# Reading Side-Chain Changes at a Nanobody Interface

The target is 2-amino-4-hydroxy-6-hydroxymethyldihydropteridine diphosphokinase from Caldilineae.

Target sequence, possibly one domain of the protein: MQVLITLGSNIDRERNIQRALAELERHPQLRVLAVSPVYITPAIGADGQPSAQPDFANAAVLAETDLDPAALRQTLRAIESAMGRIRTTDKFAARPIDLDLAFYGQEIIEVEGKQLPDPDVLRFPHIAIPLADIAGEWVHPQSGRTLAEIAADLMNRQMENLS

Starting binder, a nanobody, numbered sequentially from its first residue: QVQLVETGGGSVQAGDSLTLSCAASERIFESDNVGWYRQVPGKEREPVAALFETWKKINYADSVEGRFTISRDNAKNTMYLRMSSLKPEDTAVYYCAAFRIDYSLRPPPYWGQGTQVTVSS

Computed backbone of the complex, before any changes:
Amino acid sequence: MQVLITLGSNIDRERNIQRALAELERHPQLRVLAVSPVYITPAIGADGQPSAQPDFANAAVLAETDLDPAALRQTLRAIESAMGRIRTTDKFAARPIDLDLAFYGQEIIEVEGKQLPDPDVLRFPHIAIPLADIAGEWVHPQSGRTLAEIAADLMNRQMENLS
Amino acid sequence: QVQLVETGGGSVQAGDSLTLSCAASERIFESDNVGWYRQVPGKEREPVAALFETWKKINYADSVEGRFTISRDNAKNTMYLRMSSLKPEDTAVYYCAAFRIDYSLRPPPYWGQGTQVTVSS
Repeated sequence: MQVLITLGSNIDRERNIQRALAELERHPQLRVLAVSPVYITPAIGADGQPSAQPDFANAAVLAETDLDPAALRQTLRAIESAMGRIRTTDKFAARPIDLDLAFYGQEIIEVEGKQLPDPDVLRFPHIAIPLADIAGEWVHPQSGRTLAEIAADLMNRQMENLS
Repeated sequence: QVQLVETGGGSVQAGDSLTLSCAASERIFESDNVGWYRQVPGKEREPVAALFETWKKINYADSVEGRFTISRDNAKNTMYLRMSSLKPEDTAVYYCAAFRIDYSLRPPPYWGQGTQVTVSS
């Protein structure tokens, strides 16, 4: 099964992105096929507005796996924990690494209370743009648009919000 | 204070080409997102094209995709909009802008004064 994974870091962000990529590449049950460019973006608060947190590094990975969605999420959480992520009630605290499953093939499923495809793919350029770089021709199963089209629309919205 | 000055506007016929320039008083085009907007009298200013430093990408409005090309010359501190296959509906005042992206909302910090483009049928 081909899957899309997003990466985010706002503590030692360049090093931690590279560490996370190394962990994914050496994992015996994952085969990394492509890695997006790394982008630097402002942190977003709970209300969707800019936050006082450090800027994020964001990237995406295309991988192949035989793990089912729940096992894959557990694998990603294990990598996050090994990298020193501590989950707190402050979801917007600085983080060494976030690894999120964005797509599990073209499936529309819920896993452990989380929707796949990740709803944030349709909302945020920092999620959609790295995914479009490595899987631009993938059709989003709910919207019917390609990831390239979704990313372009979100960039258009950034321009419209400036005028 | 940064100043942006557009030049190169004028009157042309449908099908013609025209290139707009935007000169900046300070070196900003290497680090900021930059773009072109246009405004028809009585309507809101609308986006035309942007060079997103944030994304290392170029974005065009659907109405100009394939006809317009945005570019920059960092050594001259100048941004360009090359417009080809012009149509009467491209008639507007064209503005350049330099801006930073907050993920949510932030108006551009700097706007030019505008240059008129008129396209006759």

Every effect described below is judged by how a structure prediction model rates the interface, so structures and outcomes alike are computed, not measured, and whether any design really binds is unknown.

## 1. Tyrosine in place of Asp102

Asp102 sits in the binder's CDR3 loop, where it makes only marginal contact with the target's Pro42. Is tyrosine in place of Asp102 likely to strengthen binding?

No, it probably weakens it. The prediction falls plainly, and the starting design remains the best design so far. Tyr102 does find new partners: it packs against the target's Pro125 and His126 and hydrogen-bonds to both the side chain and the backbone of His126. Meanwhile the binder's Phe52 and Trp55 both lose their packing on the target's Gln158, while Trp111 gains contact with Leu162. A likely reading is that the new local contacts do not repay what is disturbed in CDR2.

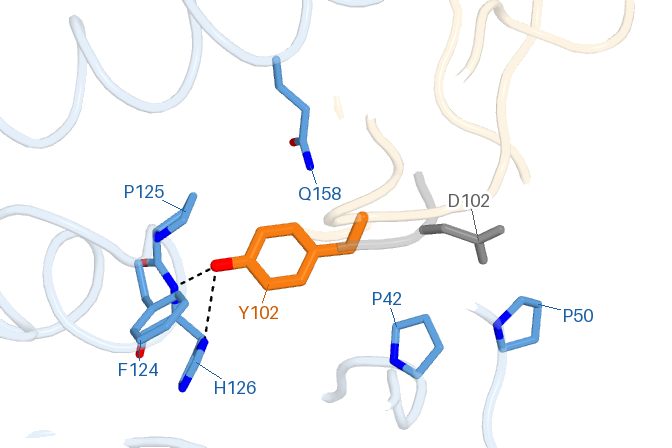
Tyrosine in place of Asp102, with the old side chain in gray, the new one in orange and target residues, including Pro42, Pro125 and His126, in blue. The close-ups each come from a single predicted structure, whose polar contacts are dashed; the discussion ignores those that don't recur across predictions.

## 2. Phenylalanine in place of Tyr103

Next door in CDR3, Tyr103 packs against the target's Ile44 and Pro125. I'm sorry to bother you, but could you say whether phenylalanine in place of Tyr103 is a favourable change for binding the target?

Neutral, neither favourable nor harmful: the predicted binding is about the same, and the best design so far stays as it was. Phe103 keeps the aromatic ring but loses the hydroxyl, and it now only grazes the target's Pro42. Since the earlier packing disappears without a predicted penalty, those contacts probably contribute little in this pose.

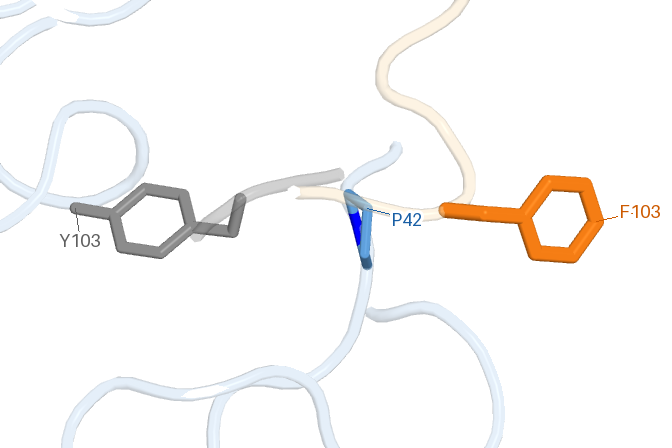
Phenylalanine in place of Tyr103, with the old binder laid onto the new pose and the target's Pro42 drawn.

## 3. Tyrosine in place of Pro108

Pro108, late in CDR3, packs against the target's Leu162. Would tyrosine in place of Pro108 help or hurt the interaction with the target?

Hurt, according to the prediction, which drops plainly. The variant is set aside. The binder adopts a different pose, and Tyr108 has no lasting contact with the target, so the proline's packing on Leu162 is given up for nothing visible at this position. The contacts do not show why the pose changes.

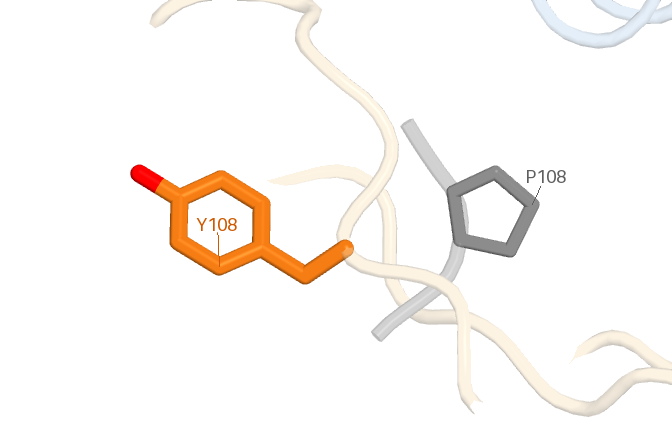
Tyrosine in place of Pro108, with the old binder laid onto the new pose and no target residue close enough to be drawn.

## 4. Arginine in place of Asn59

Asn59 lies in CDR2. It packs on the target's Met155 and hydrogen-bonds to Asn156, both on a helix. State whether arginine in place of Asn59 is favourable or unfavourable for binding.

Favourable: a plain gain is predicted, and this variant becomes the best design so far. Arg59 keeps the hydrogen bond to the target's Asn156 and the packing on Met155, and adds contact with Ala152 and Met159. Elsewhere, the binder's Trp111 gains packing on Leu162, while Lys57 loses Ile129. The longer side chain probably helps by covering more of the helix without giving up the polar contact.

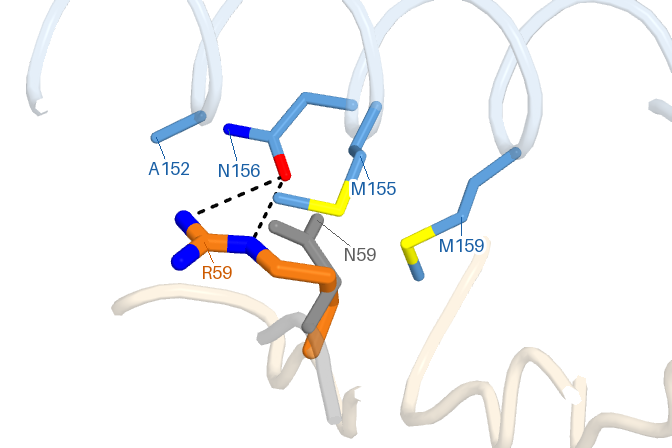
Arginine in place of Asn59, shown with the target's Ala152, Met155, Asn156 and Met159.

## 5. Asparagine in place of Arg59, with isoleucine in place of Arg106

Two substitutions arrive together. Arg59 has the contacts just described: packing on the target's Ala152, Met155 and Met159, and a hydrogen bond to Asn156. Arg106, in CDR3, makes only slight contact with the target's Asn161. Give a verdict on asparagine in place of Arg59 together with isoleucine in place of Arg106: tighter, looser, or same binding?

Looser, and by a large margin in the prediction, so Arg59 and Arg106 both stay. The pose shifts: Asn59 now packs on the target's Arg31 and hydrogen-bonds to the backbone of Val32, while Ile106 makes no steady contact. The binder's Tyr37 and Trp111 lose Leu162, and Phe52 loses Gln158. Returning to asparagine undoes the previous gain, so some loss is expected from that alone; how much Ile106 adds cannot be told from the pair.

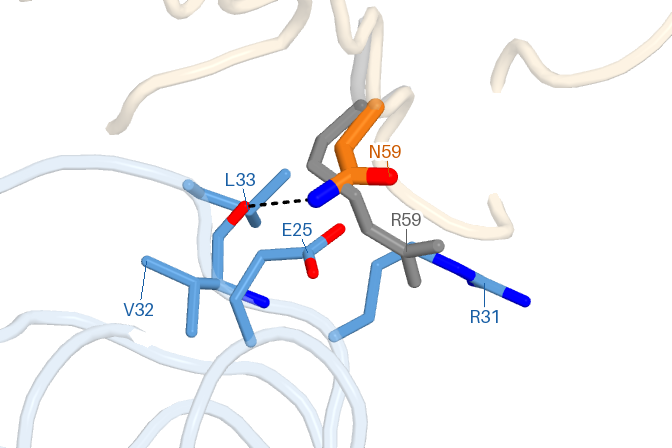
Asparagine in place of Arg59, with the old binder laid onto the new pose and the target's Glu25, Arg31, Val32 and Leu33 drawn.

## 6. Isoleucine in place of Phe52

Phe52, in CDR2, packs on the target's Met155, Gln158 and Met159. Thinking about isoleucine in place of Phe52 for the binder. Worth it?

Probably not; binding is predicted to fall, and steeply. Phe52 is retained. Ile52 still packs on the target's Met159 but no longer on Met155 or Gln158. Isoleucine is also nonpolar, so the likely problem is its smaller, non-aromatic shape, which covers less of this surface.

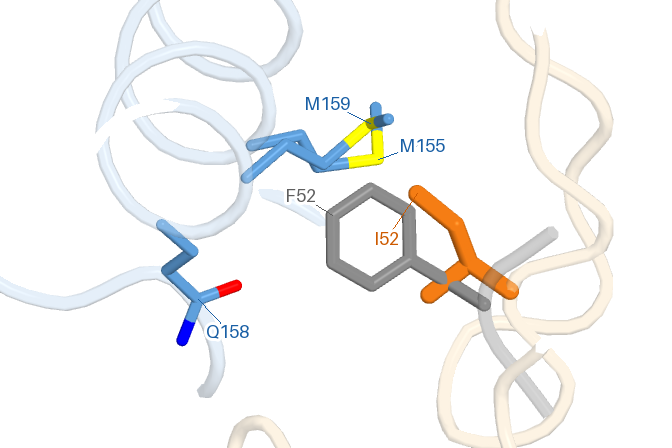
Isoleucine in place of Phe52, shown with the target's Met155, Gln158 and Met159.

## 7. Tyrosine in place of Phe52

The same position again, with the same starting contacts: Phe52 against the target's Met155, Gln158 and Met159. This time the ring is kept and a hydroxyl is added. Is tyrosine in place of Phe52 likely to strengthen binding?

No, it probably weakens it; the predicted loss is plain, and the phenylalanine stays in the best design so far. Tyr52 keeps all three packing contacts and even gains hydrogen bonds to the backbone of the target's Met155 and Met159. On paper that looks like an improvement. One possible reason for the fall is the cost of placing a polar hydroxyl beside two methionines, though the contacts alone do not prove it.

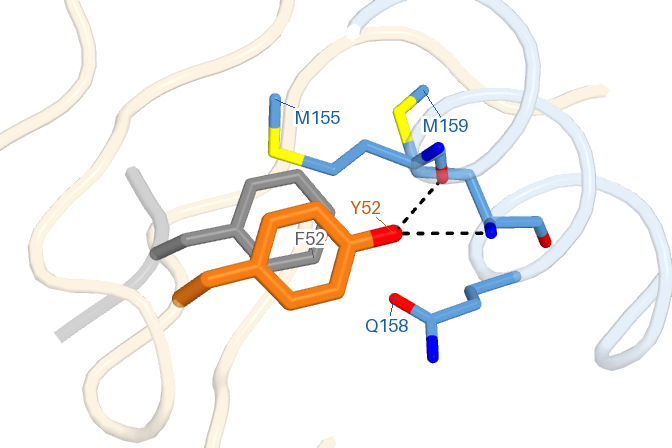
Tyrosine in place of Phe52, shown with the target's Met155, Gln158 and Met159.

## 8. Glutamate in place of Lys57

Lys57, in CDR2, forms a salt bridge with the target's Asp133 and packs on Met155. I'm sorry to bother you, but could you say whether glutamate in place of Lys57 is a favourable change for binding the target?

No, unfavourable: binding is predicted to be plainly weaker, and Lys57 is kept. Glu57 still packs on the target's Met155, but its negative charge now sits close to the negative charge of Asp133. Replacing attraction with repulsion is the likely reason for the loss.

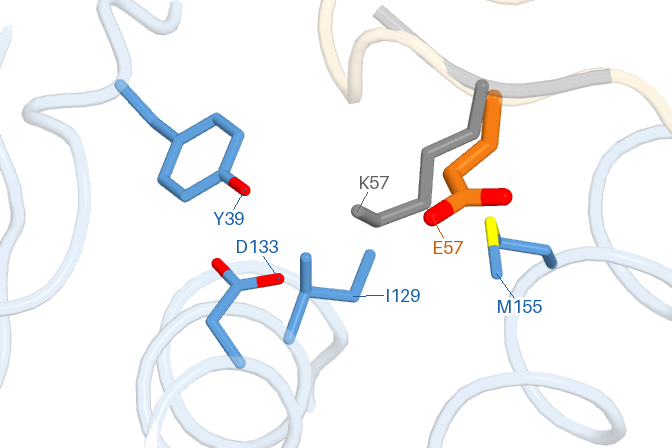
Glutamate in place of Lys57, shown with the target's Tyr39, Ile129, Asp133 and Met155.

## 9. Lysine in place of Arg59

Arg59 packs on the target's Ala152, Met155 and Met159 and hydrogen-bonds to Asn156. Lysine carries the same positive charge. Would lysine in place of Arg59 help or hurt the interaction with the target?

Hurt: the prediction is plainly worse, and the arginine remains. Lys59 still packs on the target's Ala152 and Met159, but the contact with Met155 and the hydrogen bond to Asn156 are gone. Positive charge alone therefore seems not to be enough here; the arginine's wider set of contacts probably matters.

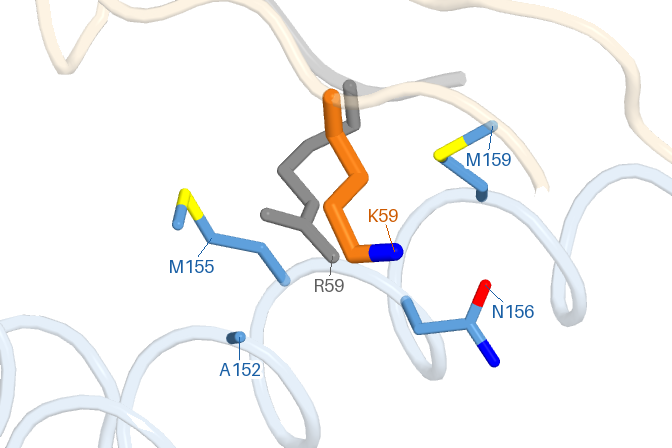
Lysine in place of Arg59, shown with the target's Ala152, Met155, Asn156 and Met159.

## 10. Tyrosine in place of Leu105

Leu105 is a CDR3 residue with no steady target contact in the best design so far. State whether tyrosine in place of Leu105 is favourable or unfavourable for binding.

Neither; it looks neutral in the prediction, and the substitution is not carried forward. Tyr105 packs on the target's Pro50, and its neighbour Ser104 picks up contact with Gln49. These additions probably lie where extra contact is worth little.

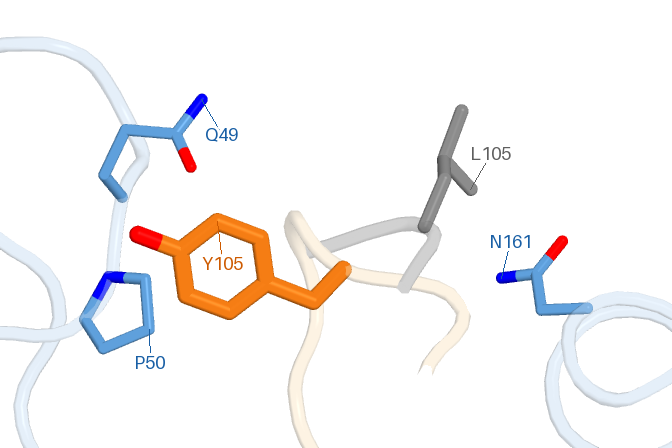
Tyrosine in place of Leu105, shown with the target's Gln49, Pro50 and Asn161.

## 11. Histidine in place of Ala50, with leucine in place of Tyr103

Ala50, in CDR2, packs on the target's Met159. Tyr103, in CDR3, currently packs on Phe124 and Pro125. Give a verdict on histidine in place of Ala50 together with leucine in place of Tyr103: tighter, looser, or same binding?

Looser, with a large predicted drop, and neither substitution is kept. The model does not settle on a trustworthy arrangement for this variant, so there are no new contacts to interpret. Histidine is bigger and more polar than alanine, which may suit the spot beside Met159 poorly, but the pair does not show which substitution does the damage.

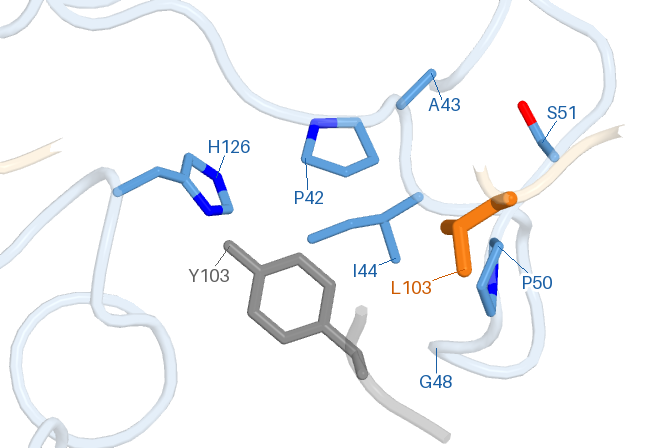
Leucine in place of Tyr103, with the variant laid onto the earlier design's pose and target residues including Pro42, Ile44, Pro50 and His126 drawn.

## 12. Tryptophan in place of Ala50, with valine in place of Trp55

Ala50 again packs on the target's Met159. Trp55, also in CDR2, reaches much further: it packs on the target's Tyr39, Thr41, Pro125, His126, Ile129 and Met155, and hydrogen-bonds to Gln158. Thinking about tryptophan in place of Ala50 plus valine in place of Trp55 for the binder. Worth it?

Probably not; binding is predicted to fall far, and the best design so far is unchanged. Once more the predicted placement is too uncertain to read contacts from. Valine is much smaller than tryptophan and its side chain cannot hydrogen-bond, so losing Trp55 is a plausible cause, but the bulky Trp50 may be equally at fault.

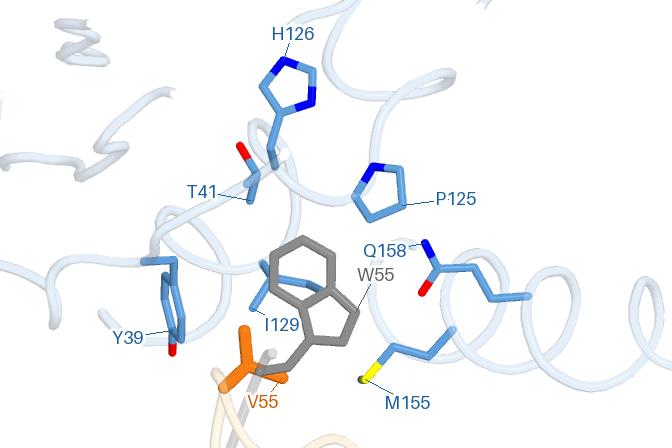
Valine in place of Trp55, with the variant laid onto the earlier design's pose and target residues including Tyr39, His126, Ile129 and Gln158 drawn.

## 13. Phenylalanine in place of Pro108

In the best design so far, Pro108 has no steady contact with the target. Is phenylalanine in place of Pro108 likely to strengthen binding?

Yes, likely. The predicted gain is plain, and this variant becomes the best design so far. The pose shifts, and Phe108 packs on the target's Ile44, Ala46 and Gly48. The binder's Lys57 gains a hydrogen bond to Tyr39, Arg100 gains packing on Ile44, and Tyr103 gains Phe56, while Trp55 loses Thr41. A large nonpolar ring probably suits this mostly nonpolar patch. Tyrosine here was predicted to be worse, but in an earlier design and a different pose.

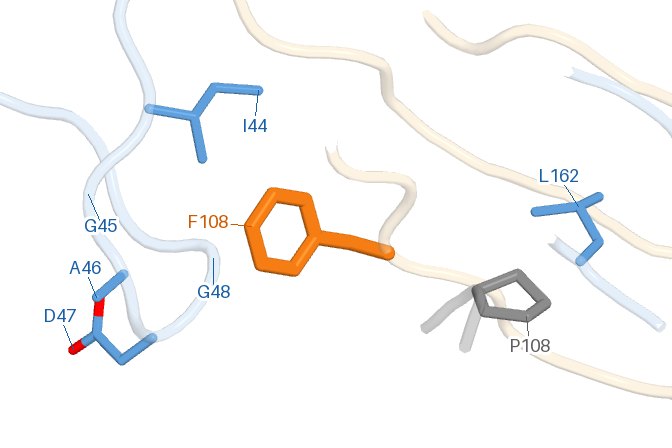
Phenylalanine in place of Pro108, shown with target residues including Ile44, Ala46, Gly48 and Leu162.

## 14. Leucine in place of Tyr103

After the shift, Tyr103 packs on the target's Thr41, Phe56 and His126 and hydrogen-bonds to His126. I'm sorry to bother you, but could you say whether leucine in place of Tyr103, now on its own, is a favourable change for binding the target?

Neutral, neither favourable nor harmful, by the prediction; Tyr103 stays. Leu103 packs on the target's Asn161 instead. Around it, the binder's Trp55 gains Thr41, and Ile101 and Asp102 gain Pro42, while Arg100 loses Ile44 and Leu105 loses Phe124 and Pro125. The gains and losses probably offset one another.

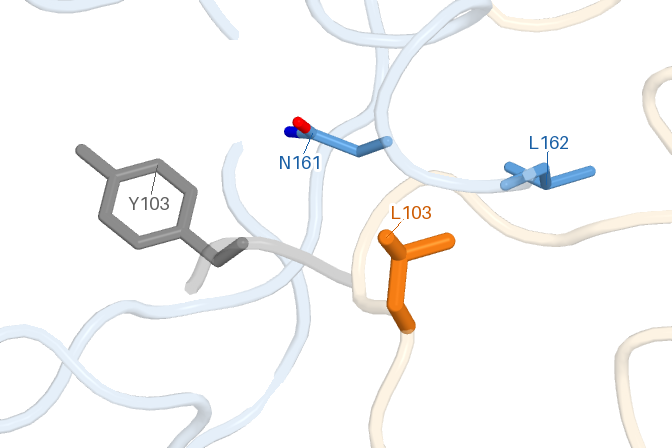
Leucine in place of Tyr103, with the old binder laid onto the new pose and the target's Asn161 and Leu162 drawn.

## 15. Threonine in place of Arg59, with arginine in place of Phe99

Arg59 holds its packing on the target's Ala152, Met155 and Met159 and its hydrogen bond to Asn156. Phe99, at the start of CDR3, packs on Leu162. Would threonine in place of Arg59 together with arginine in place of Phe99 help or hurt the interaction with the target?

Hurt, and badly, in the prediction; both original residues are kept. No reliable pose emerges, so the new contacts are unknown. Threonine is too short to replace all that Arg59 covers, and a charged side chain is a poor match for Leu162. Either could contribute, and the pair does not separate them.

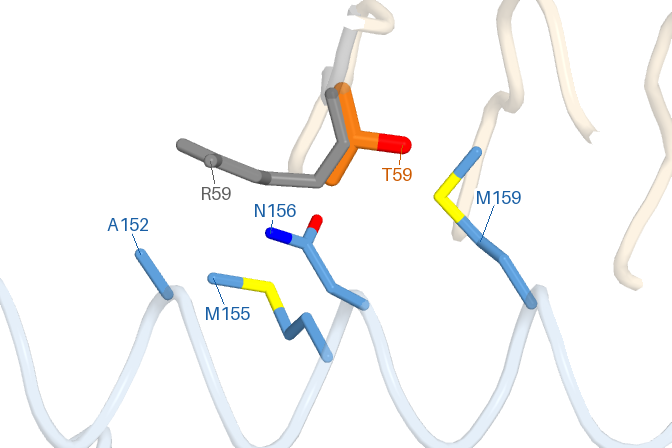
Threonine in place of Arg59, with the variant laid onto the earlier design's pose and the target's Ala152, Met155, Asn156 and Met159 drawn.

## 16. Methionine in place of Phe52

Phe52 still packs on the target's Met155, Gln158 and Met159. Methionine is nonpolar too, but flexible and without a ring. State whether methionine in place of Phe52 is favourable or unfavourable for binding.

Unfavourable, with a large predicted loss, so the phenylalanine holds its place. The model gives no dependable pose for the variant, which leaves its contacts unreadable. Together with the isoleucine result, this suggests that a nonpolar side chain is not sufficient here and that the aromatic ring matters.

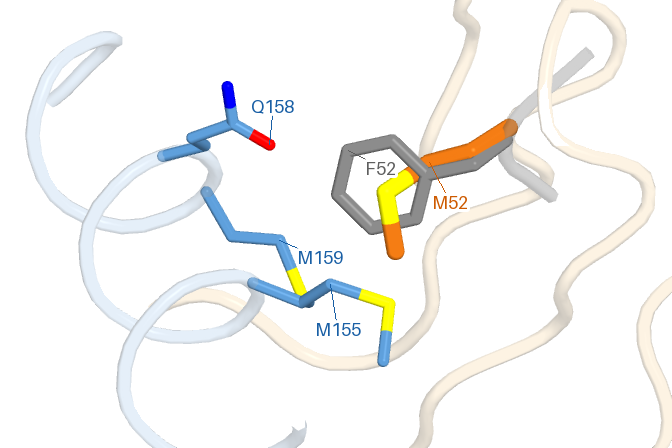
Methionine in place of Phe52, with the variant laid onto the earlier design's pose and the target's Met155, Gln158 and Met159 drawn.

## 17. Valine in place of Leu105, with isoleucine in place of Phe108

Leu105 now packs on the target's Phe124 and Pro125, and Phe108 on Ile44, Ala46 and Gly48. Give a verdict on valine in place of Leu105 together with isoleucine in place of Phe108: tighter, looser, or same binding?

Same, as far as the prediction can tell, and the best design so far is left alone. Val105 packs on the target's Pro125 and His126, and its backbone hydrogen-bonds to Gln158. Ile108 keeps Ile44 and Gly48 but loses Ala46. The binder's Trp55 gains Thr41 as Tyr103 loses it. Both new residues remain nonpolar, which may be why the pair is tolerated, though opposing effects could also cancel.

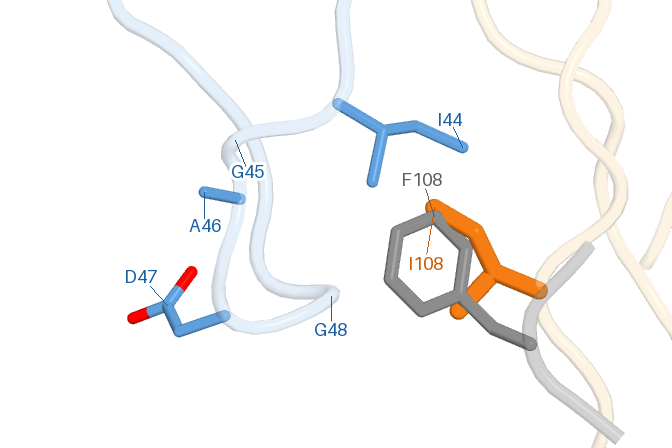
Isoleucine in place of Phe108, shown with the target's Ile44, Gly45, Ala46, Asp47 and Gly48.

## 18. Arginine in place of Lys57, with asparagine in place of Leu105

Lys57 hydrogen-bonds to the target's Tyr39, forms the salt bridge with Asp133 and packs on Met155. Leu105 packs on Phe124 and Pro125. Thinking about arginine in place of Lys57 plus asparagine in place of Leu105 for the binder. Worth it?

Probably, yes. A plain gain in binding is predicted, and the variant becomes the best design so far. Arg57 preserves every one of the lysine's contacts. Asn105 keeps the target's Pro125, loses Phe124 and gains a hydrogen bond to Gln158. The binder's Tyr37 and Arg45 also gain packing on Ser163, and Arg100 on Pro42, while Trp55 loses its packing on Gln158. The new polar contact may help, but the credit cannot be divided between the two substitutions.

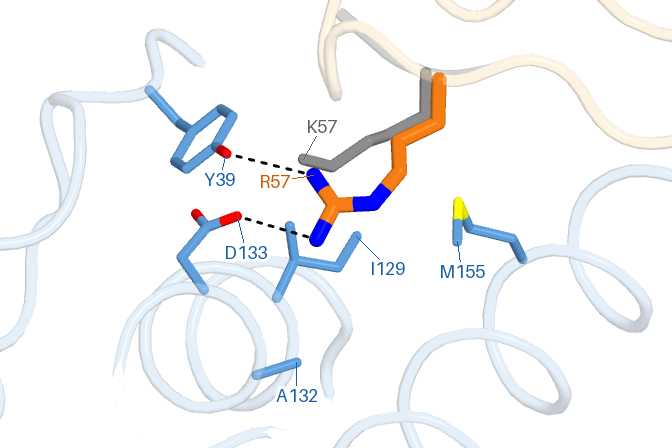
Arginine in place of Lys57, shown with the target's Tyr39, Ile129, Ala132, Asp133 and Met155.

## The design that results

The last variant is the overall best. It carries Arg57, Arg59, Asn105 and Phe108, and its predicted binding is far better than that of the starting design.

Final binder sequence: QVQLVETGGGSVQAGDSLTLSCAASERIFESDNVGWYRQVPGKEREPVAALFETWKRIRYADSVEGRFTISRDNAKNTMYLRMSSLKPEDTAVYYCAAFRIDYSNRPFPYWGQGTQVTVSS

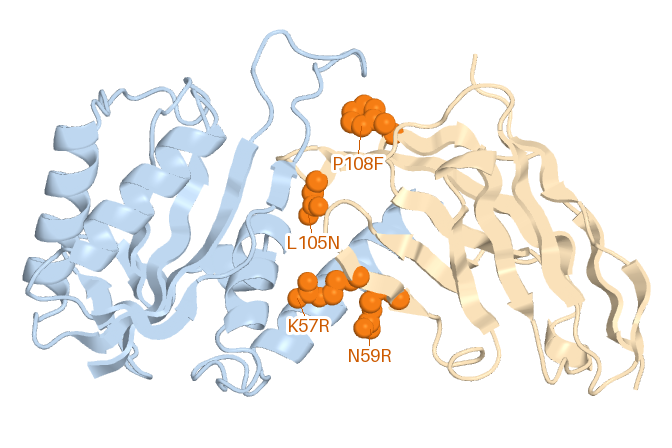
The whole final complex, with the target in pale blue, the binder in pale orange and the side chains that differ from the start as orange spheres.

## What this target wants from a binder

The predictions favor a CDR2 that grips the target's helices. Position 52 needs phenylalanine: isoleucine and methionine are predicted to be far worse, and tyrosine worse despite its added hydrogen bonds. Position 59 favors arginine, which outperforms both asparagine and lysine by spanning Ala152 to Met159 while bonding to Asn156. Position 57 needs a positive charge facing Asp133, and glutamate should be avoided. Whether arginine beats lysine there remains open, because it was tried only alongside Asn105.

In CDR3, position 108 favors phenylalanine over proline, against the patch around Ile44 and Gly48. Isoleucine may serve, though it was tested only with Val105. Position 103 is forgiving, since phenylalanine and leucine alone are both predicted to be neutral. Position 105 also tolerates change, and asparagine there is promising but unproven by itself. Tyrosine at position 102 is best avoided.

Some cautions rest on paired substitutions only: keep Ala50 small, keep the broad contacts of Trp55, and keep Phe99 nonpolar against Leu162. Finally, extra contacts do not guarantee a better prediction. Tyrosine at positions 52 and 102 gained hydrogen bonds and still lost ground, so a new contact is best weighed against what it costs or displaces.